Substitutions in an antibody Fv directed at a DUF2087 protein

The starting design is an antibody Fv that sits across helices and an adjoining loop of its target, a DUF2087 domain-containing protein from Actinomycetota. All structures and outcomes here are computed predictions, and none has been confirmed by experiment.

Target: MNYSPRAPYLRPHDLRGANLRYCLLTLLSQAGSPRSIAELRAALEQLGLTVGGSDPNKVISDVLRYELRLGRVRRTERGRYESRYRPNTTVRRHRARLQDLVAKARSQTNGTN

Starting design: VH: QVQLQESGPGLVKPSETLSLTCTVSGFSIDEEAFHWVRQAPGKGLEWLGVIYVFGFTNYNTPFTSRLTISVDTSKNQFSLKLSSVTAADTAVYYCARSPQGALDHWGQGTLVTVSS VL: EIVLTQSPDFQSVTPKEKVTITCRASQSVSSYLHWYQQKPDQSPKLLIKHASTLQSGIPSRFSGSGSGTDFTLTINSLEAEDAATYYCQQYYSGKATFGQGTKLEIK

This is the structural model for those sequences.
């Protein structure tokens, strides 16, 4: 699979709930600068993870609004977001969740289904 | 002690693929973001791209069709492949670490010359 | 693409004087602007991160200021070893760019 990094339209790993929240928080904390929803979605898709539903951008926006109310995310200019402080143990737990989800997504695409 | 070390061929023929590896010691590669930056002789710094945890990449726009950055976490290495090189790709190539968008550790750089 | 324009391109300076180098971004980068020093035949070295935070191990004569589009690197009492090329770098939108560099020489 040289330049076809994505499996054809398979969705065993649509993100939702805590999985989506922890992935977004981890991506933001490692980004090094604020990210837009489109950039976050592109990062997830490159990792083999997708956001389900008819309007994935709205799903991500709603999650970020939820995390903003909890103080784990702040909005910077123009629909861009960055992470706020979380305890180190929480950061490690969220990172481990992303690792697991990425590993599962990759194992589904390793075969030539 | 955090260290980054570039390695690879110093001479590459035009139209071929330039391939470099950065070996990282002193921390796990999957905990930070890593960059490639190059500098043509007598010129300024040019950012090529970044690889984040778990293999997400982002490339400088002119290079999106020719550049591949990848990671091998078992070897604590990340690599660069730049296809279809020309003399304009002759440069010193640096790998660098970025925990928060600032490149706080750099390799010593390796000169790659593109010549027949 | 966010273009960073440094000023001046070159400056010959006397030891112990104050030196300022500016970096102007083509659009706001908030505080996501970093400064590097590069001596001949050496790798760049991070001096200032996030516009104004001094990197560990860097002498306190270096300081940075600014936000948005206009940034300044200041060397308050220039020393001979500060002869180098200085670069600003932004990382606001997930793709970095560098300024063209400012070369400082000692008179």
């Amino acid at each position: 699979m040289n330049y076809s990094p994505r499996a054809p339209y398979l969705r065993p790993h649509d993100l939702r709930g805590a999985n989506l929240r922890y992935c977004l928080l981890t991506l933001l904390s490692q980004a090094g600068s604020p990210r837009s929803i489109a950039e976050l979605r592109a990062a997830l898709e490159q990792l083999g993870l997708t956001v389900g539903g008819s309007d994935p951008n709205k799903v991500i926006s709603d999650v970020l609004r939820y995390e903003l109310r909890l103080g784990r995310v702040r909005r910077t200019e123009r629909g861009r977001y960055e992470s706020r402080y979380r305890p180190n143990t929480t950061v490690r737990r969220h990172r481990a969740r992303l690792q697991d989800l990425v590993a599962k997504a990759r194992s589904q695409t390793n075969g030539t289904n | 002690q955090v260290q980054l070390q570039e390695s690879g061929p110093g001479l590459v023929k035009p139209s071929e693929t330039l391939s470099l590896t950065c070996t990282v010691s002193g921390f796990s590669i999957d905990e930070e973001a890593f960059h490639w930056v190059r500098q043509a002789p007598g010129k300024g710094l040019e950012w090529l791209g970044v690889i984040y945890v778990f293999g997400f990449t982002n490339y400088n726009t002119p290079f999106t069709s020719r550049l591949t950055i990848s990671v091998d976490t078992s070897k604590n290495q990340f690599s660069l492949k730049l296809s279809s090189v020309t003399a304009a790709d002759t440069a010193v190539y640096y790998c660098a670490r970025s925990p928060q968008g600032a490149l706080d550790h750099w390799g010593q750089g390796t000169l790659v010359t593109v010549s027949s | 693409e966010i273009v960073l324009t440094q000023s001046p391109d070159f400056q010959s300076v006397t030891p112990k004087e104050k030196v300022t180098i500016t970096c102007r971004a083509s659009q706001s980068v908030s505080s996501y602007l970093h400064w590097y020093q590069q001596k001949p035949d050496q790798s760049p070295k991070l001096l200032i991160k996030h516009a104004s935070t001094l990197q560990s191990g860097i002498p306190s004569r270096f300081s940075g200021s600014g936000s948005g589009t206009d940034f300044t690197l200041t060397i308050n009492s220039l020393e001979a070893e500060d002869a180098a090329t200085y670069y600003c770098q932004q990382y606001y939108s997930g793709k970095a760019t560098f300024g063209q560099g400012t070369k400082l020489e000692i008179k």

Numbering is sequential along each chain. Binder residues are marked HC (heavy chain) or LC (light chain), and unmarked numbered residues belong to the target.

CDR-H2 covers the helices. HC Tyr52 and HC Val53 lie against Gln30, HC Phe54 reaches Leu98, Gln99 and Val102, and HC Phe56 rests on Ala43, Gln46 and Leu47, while HC Thr57 hydrogen-bonds to Gln46 through both backbone and side chain. LC Tyr32, LC Tyr91 and LC Tyr92 gather around the target loop at Ser33 and Pro34. Each candidate is built on the template, the best design so far, and compared with it.

1. The binder bearing LC alanine 96 to serine is predicted to engage the target about as tightly as the template does. Neither side chain at this CDR-L3 position makes a lasting target contact, so the added hydroxyl has no evident partner there. Elsewhere HC Phe54 picks up Arg95. The template stays.

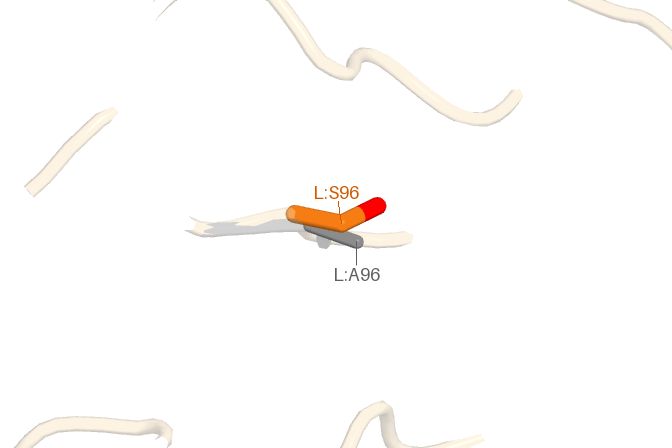
LC alanine 96 to serine, with the old side chain gray and the new one orange; target residues, blue in close-ups, are too distant to be drawn here. Here and below, any dashes link polar atoms that lie close in one sampled model; only those that persist from model to model count as bonds in the text.

2. LC tyrosine 32 to arginine appears highly detrimental to predicted binding. This CDR-L1 tyrosine lies against Ser33 and Pro34 and hydrogen-bonds to Glu82. Arginine could in principle pair with that glutamate, but the candidate cannot be placed reliably on the target. Losing the ring against the proline is a plausible cause, and tyrosine is kept.

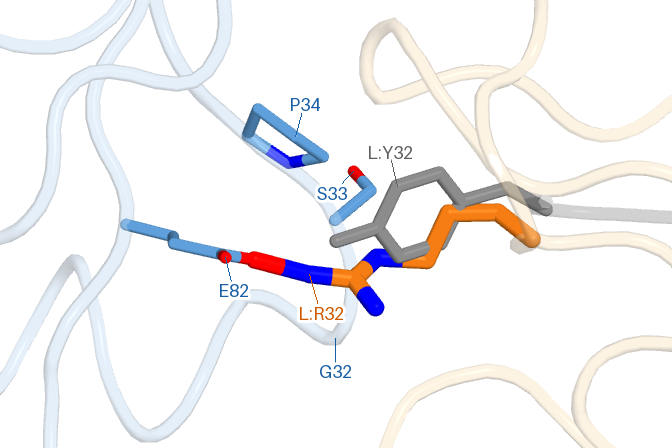
LC tyrosine 32 to arginine, beside target Ser33, Pro34 and Glu82.

3. After HC phenylalanine 56 to proline, modelled binding deteriorates. The aromatic ring spans Ala43, Gln46 and Leu47, whereas proline reaches only Ala43. HC Thr57 loses its side-chain hydrogen bond to Gln46, and HC Phe54 loses Leu98 and its backbone bond to Arg106, suggesting that proline's constrained backbone disturbs CDR-H2. The candidate is dropped.

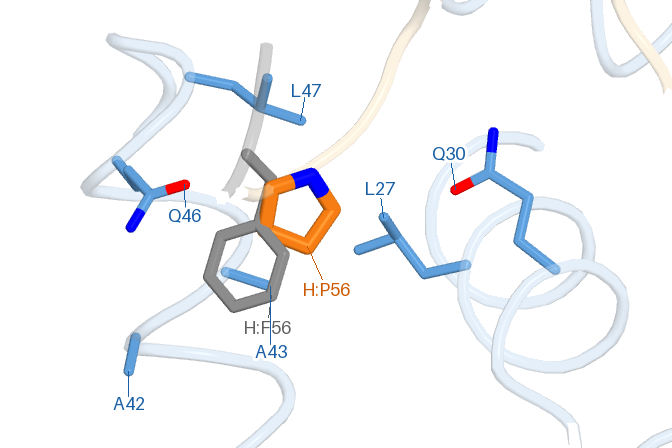
HC phenylalanine 56 to proline, with target Ala43, Gln46 and Leu47.

4. With LC serine 93 to threonine, the predicted interface is likely on a par with the template's. Both residues, in CDR-L3, merely graze Ser33, Arg35, Glu39 and Arg80, so the extra methyl seems to have little to bury against. Serine remains.

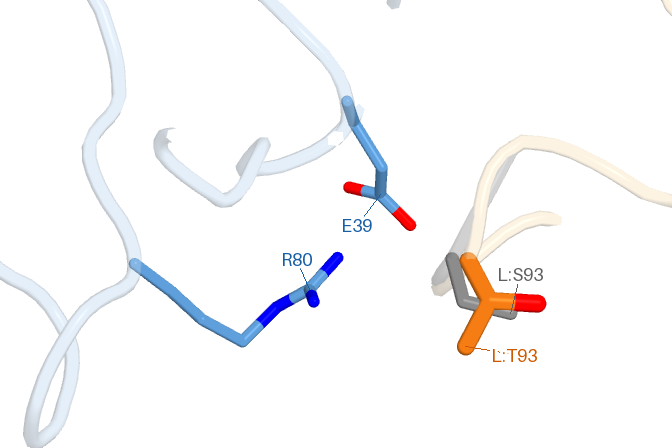
LC serine 93 to threonine, near target Glu39 and Arg80.

5. The binder bearing LC serine 93 to glycine is expected to hold the target about as tightly as the template does. Glycine makes a backbone hydrogen bond to Ser33, but neighbouring LC Tyr92 gives up its backbone bonds to Ser33 and Arg80. The exchange apparently evens out, and it is not carried forward.

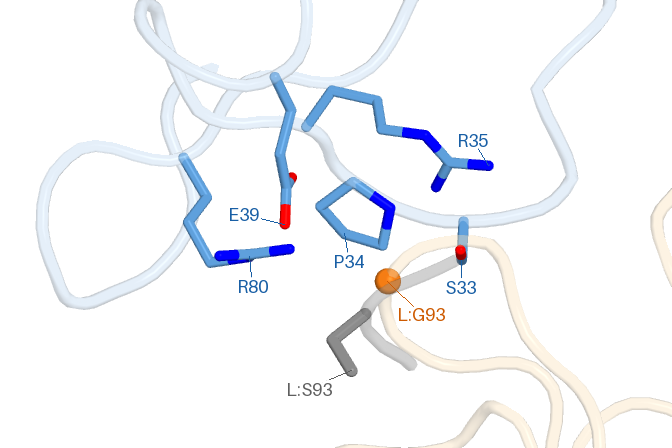
LC serine 93 to glycine, with target Ser33, Pro34 and Arg80.

6. HC phenylalanine 56 to histidine appears beneficial to predicted binding. Histidine keeps Ala43, Gln46 and Leu47 and adds Leu27, while HC Phe54 gains Arg95. The smaller ring may settle more comfortably against these helices. This candidate becomes the template.

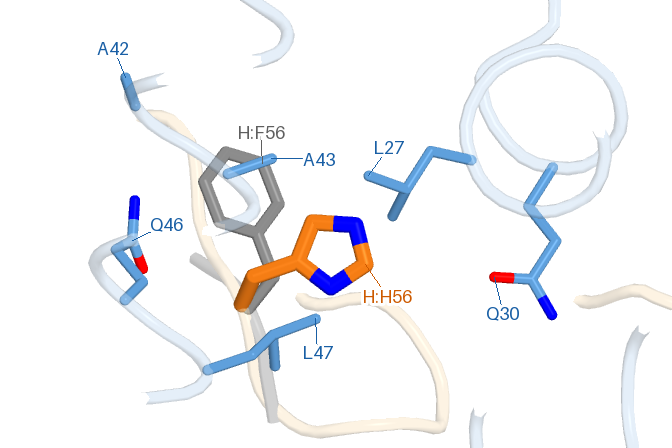
HC phenylalanine 56 to histidine, among target Leu27, Ala43, Gln46 and Leu47.

7. After HC phenylalanine 54 to arginine, computed binding deteriorates sharply. In the template, this CDR-H2 ring touches Gln30, Leu47, Arg95, Leu98 and Gln99, and the residue's backbone bonds to Arg106. The candidate has no dependable docked arrangement, so one can only infer that a long, positive side chain is unwelcome among leucines and arginines. The template stands.

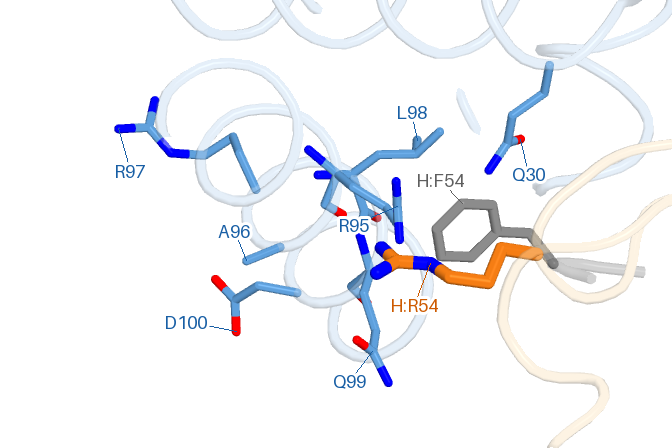
HC phenylalanine 54 to arginine, laid onto the earlier design's pose, with target Arg95, Leu98 and Gln99.

8. With HC histidine 56 to methionine, the predicted interface is likely worse than the template's. Methionine still meets Leu27, Ala43 and Leu47 but lets go of Gln46, and the HC Thr57 side-chain bond to that glutamine disappears too. Hydrophobic contact from a long, flexible chain seems not to compensate, so histidine stays.

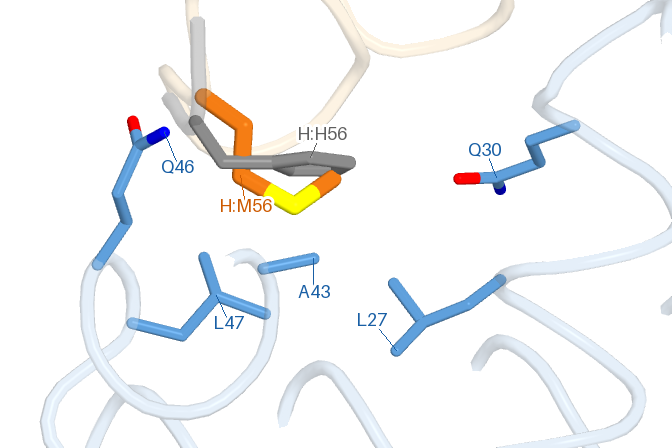
HC histidine 56 to methionine, with target Leu27, Ala43, Gln46 and Leu47.

9. The binder bearing HC asparagine 58 to serine is predicted to engage the target about as well as the template. This CDR-H2 asparagine only brushes Arg35, and the shorter serine has no persistent contact, so there is apparently little to lose. Asparagine is retained.

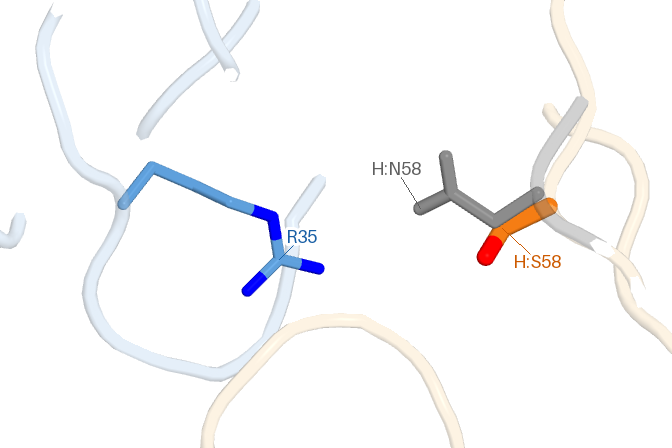
HC asparagine 58 to serine, near target Arg35.

10. HC phenylalanine 54 to leucine appears inconsequential for modelled binding. Leucine keeps Leu47 and Gln99 and adds Thr26, while giving up Gln30, Arg95, Leu98 and the backbone bond to Arg106. That it does so at no clear cost suggests the ring contributes less than its contacts imply. The template is unchanged.

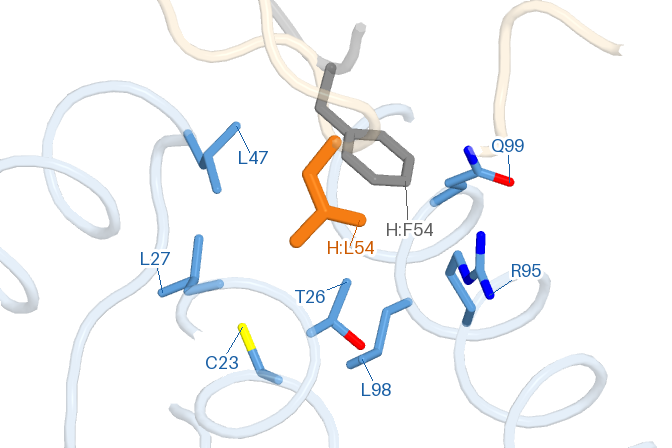
HC phenylalanine 54 to leucine, with target Thr26, Leu47, Arg95, Leu98 and Gln99.

11. After LC tyrosine 92 to tryptophan, predicted binding remains comparable. In the current template, this CDR-L3 tyrosine lies against Pro34, Glu77 and Arg80 and bonds to Ser33 through its backbone, all of which tryptophan preserves. The hydroxyl's bonds to Thr76 and Glu77 go, as does the contact of HC His56 with Ala43. Either aromatic ring seems to serve, and tyrosine stays.

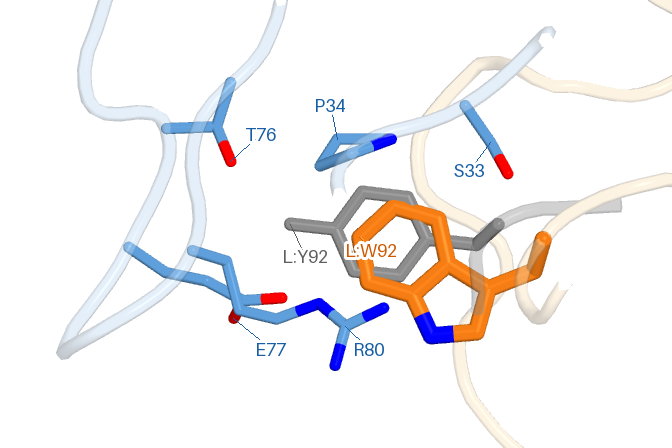
LC tyrosine 92 to tryptophan, beside target Pro34, Thr76, Glu77 and Arg80.

12. With LC tyrosine 32 to valine, the computed interface is likely poorer than the template's. Valine still touches Ser33 but loses Pro34 and cannot hydrogen-bond to Glu82. Together with the arginine result, this suggests the site suits a ring with a polar tip. Valine is not adopted.

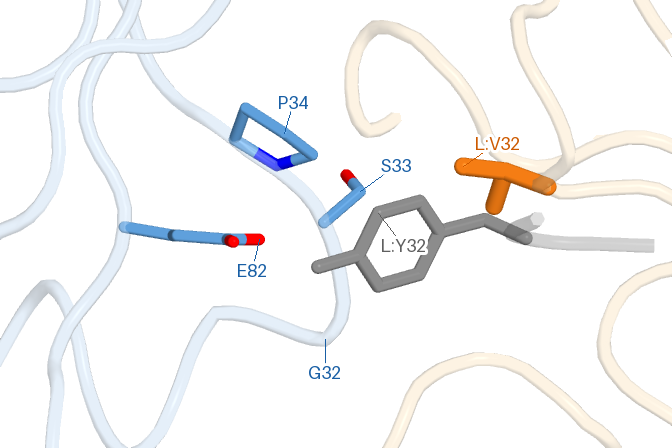
LC tyrosine 32 to valine, with target Ser33, Pro34 and Glu82.

13. The binder bearing HC histidine 56 to valine is predicted to engage the target more tightly than the template does. Valine itself touches only Ala43 and Leu47, but the HC Glu31 backbone now bonds to Gln30, and LC Tyr91 gains contact with Ser33 and a hydrogen bond to Arg35. A compact nonpolar group probably suits this patch while letting other loops seat better. This is the new template.

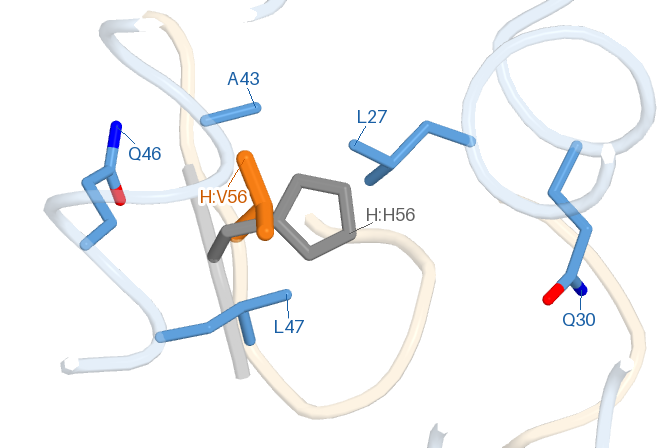
HC histidine 56 to valine, among target Leu27, Ala43, Gln46 and Leu47.

14. HC phenylalanine 54 to alanine appears beneficial to modelled binding. Phenylalanine here contacts Arg95, Leu98, Gln99 and Val102, with its backbone bonded to Arg106, whereas alanine holds no consistent contact. The gains come in CDR-H1: HC Asp30 shifts its backbone bond from Arg95 to Gln30 and also bonds to Gln99, and HC Glu31 forms a salt bridge with Arg95. LC Tyr91 loses its newly gained contacts. Removing the ring seems to give these acidic residues access to the helices, and alanine is carried forward.

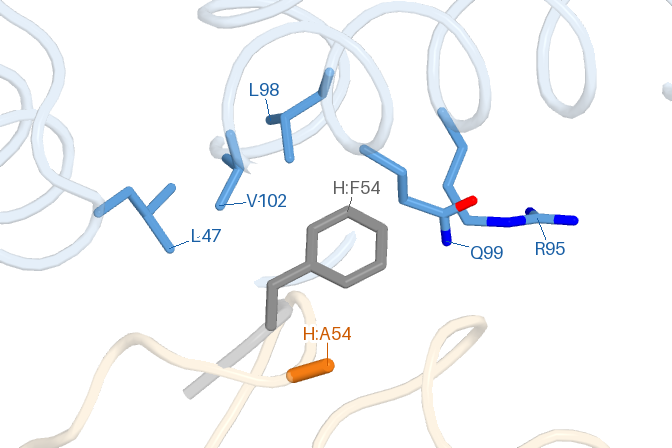
HC phenylalanine 54 to alanine, with target Arg95, Leu98, Gln99 and Val102.

15. After LC tyrosine 91 to threonine, predicted binding deteriorates greatly. This CDR-L3 tyrosine covers Gly32 and hydrogen-bonds to the Ala31 backbone, but threonine retains only the backbone bond to Ser33. HC Tyr52 and HC Val53 both lose Leu27, and the latter loses Leu47, although HC Tyr52 gains Arg35 and LC Tyr92 gains Arg80. The ring may therefore help position both chains, and it is kept.

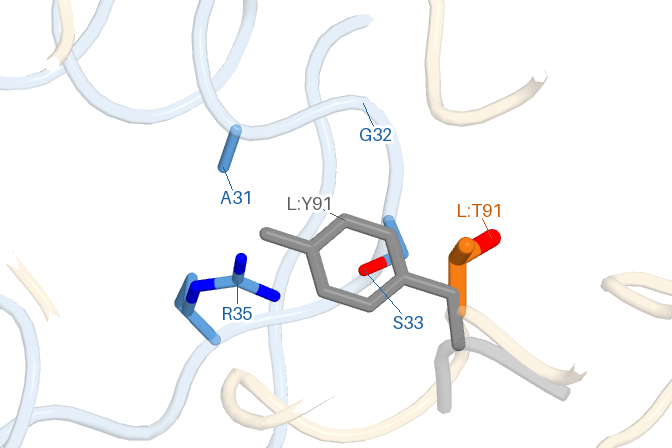
LC tyrosine 91 to threonine, beside target Ala31, Gly32, Ser33 and Arg35.

16. With HC valine 56 to isoleucine, the modelled interface is likely worse than the template's. Both residues touch Ala43 and Leu47, but the neighbours change: HC Tyr52 loses Leu27, HC Val53 trades Leu47 for Leu98, and HC Thr57 loses its side-chain bond to Gln46. One extra carbon seems enough to displace CDR-H2. Valine stays.

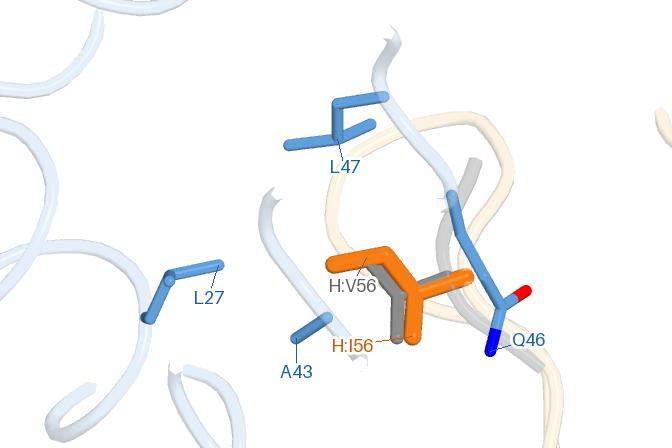
HC valine 56 to isoleucine, with target Leu27, Ala43, Gln46 and Leu47.

17. The binder bearing HC glutamate 32 to leucine is expected to engage the target about as tightly as the template does. Either side chain at this CDR-H1 position only skims Gln30, which probably explains why removing the charge matters so little. Glutamate remains.

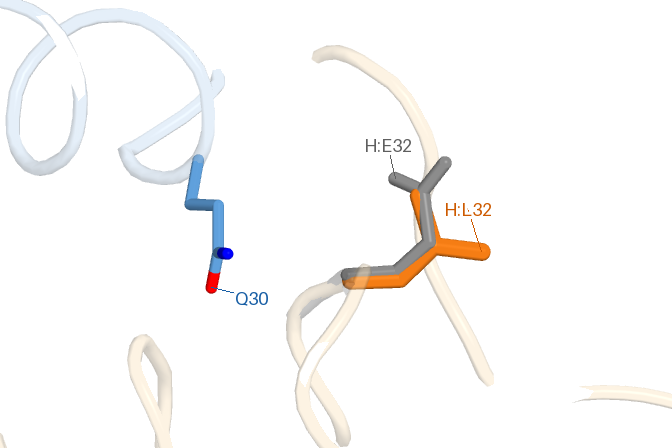
HC glutamate 32 to leucine, near target Gln30.

18. HC valine 56 to asparagine appears strongly detrimental to predicted binding. Asparagine keeps Leu47, leaves Ala43 and hydrogen-bonds to Gln30. Although HC Tyr52 gains a bond to Arg35, HC Asp30 and HC Glu31 lose their backbone bonds to Gln30, and HC Asp30 also loses Gln99. The new amide may compete with CDR-H1 for Gln30. The candidate is set aside.

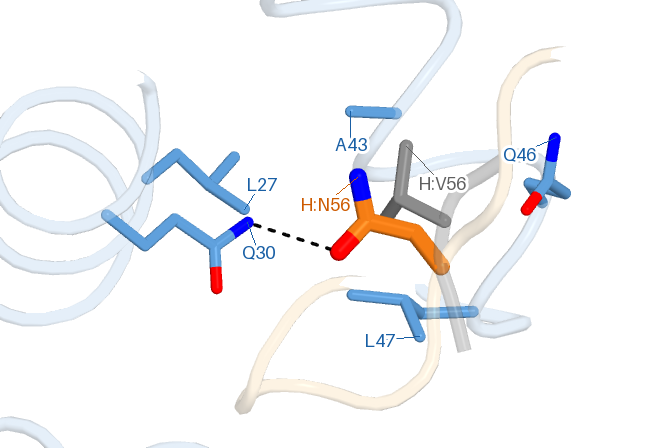
HC valine 56 to asparagine, with target Gln30, Ala43 and Leu47.

The best design overall is candidate 14, which differs from the start by HC phenylalanine 54 to alanine and HC phenylalanine 56 to valine. It is predicted to bind far better than the starting design, and its interface is modelled with confidence.

Final design: VH: QVQLQESGPGLVKPSETLSLTCTVSGFSIDEEAFHWVRQAPGKGLEWLGVIYVAGVTNYNTPFTSRLTISVDTSKNQFSLKLSSVTAADTAVYYCARSPQGALDHWGQGTLVTVSS VL: EIVLTQSPDFQSVTPKEKVTITCRASQSVSSYLHWYQQKPDQSPKLLIKHASTLQSGIPSRFSGSGSGTDFTLTINSLEAEDAATYYCQQYYSGKATFGQGTKLEIK

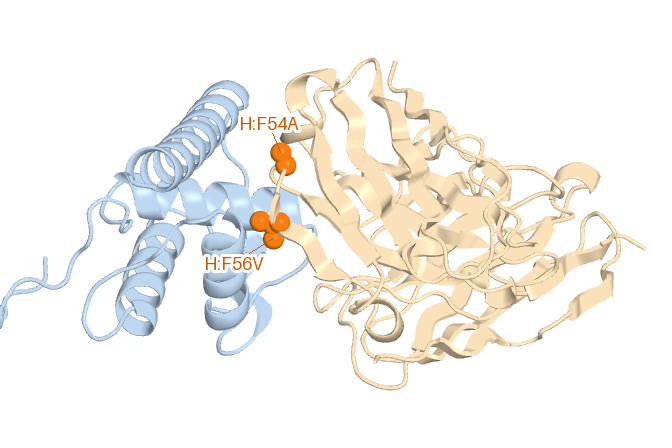
The whole final complex, with the target pale blue, the binder pale orange and the side chains that differ from the start as orange spheres.

On the target's helices, the predictions favor a compact CDR-H2. HC Tyr52 and HC Val53 cover Leu27 and Gln30, HC Val56 supplies a small nonpolar group against Ala43 and Leu47, and HC Thr57 holds Gln46. A small residue at HC 54 seems to leave room for HC Asp30 and HC Glu31, whose backbones bond to Gln30 and whose acidic side chains meet Gln99 and Arg95.

Around the target's loop, the predictions favor tyrosines at LC 32 and LC 91, each offering a ring and a hydroxyl, and accept tyrosine or tryptophan at LC 92. The substitutions tried at the peripheral HC 32, HC 58, LC 93 and LC 96 change little.

The predictions disfavor arginine at HC 54 or LC 32 and short replacements for LC Tyr32 or LC Tyr91. At HC 56, they disfavor proline, asparagine and the tested side chains larger than valine. Against this target, a side chain is best judged by the contacts it allows its neighbours as well as by its own.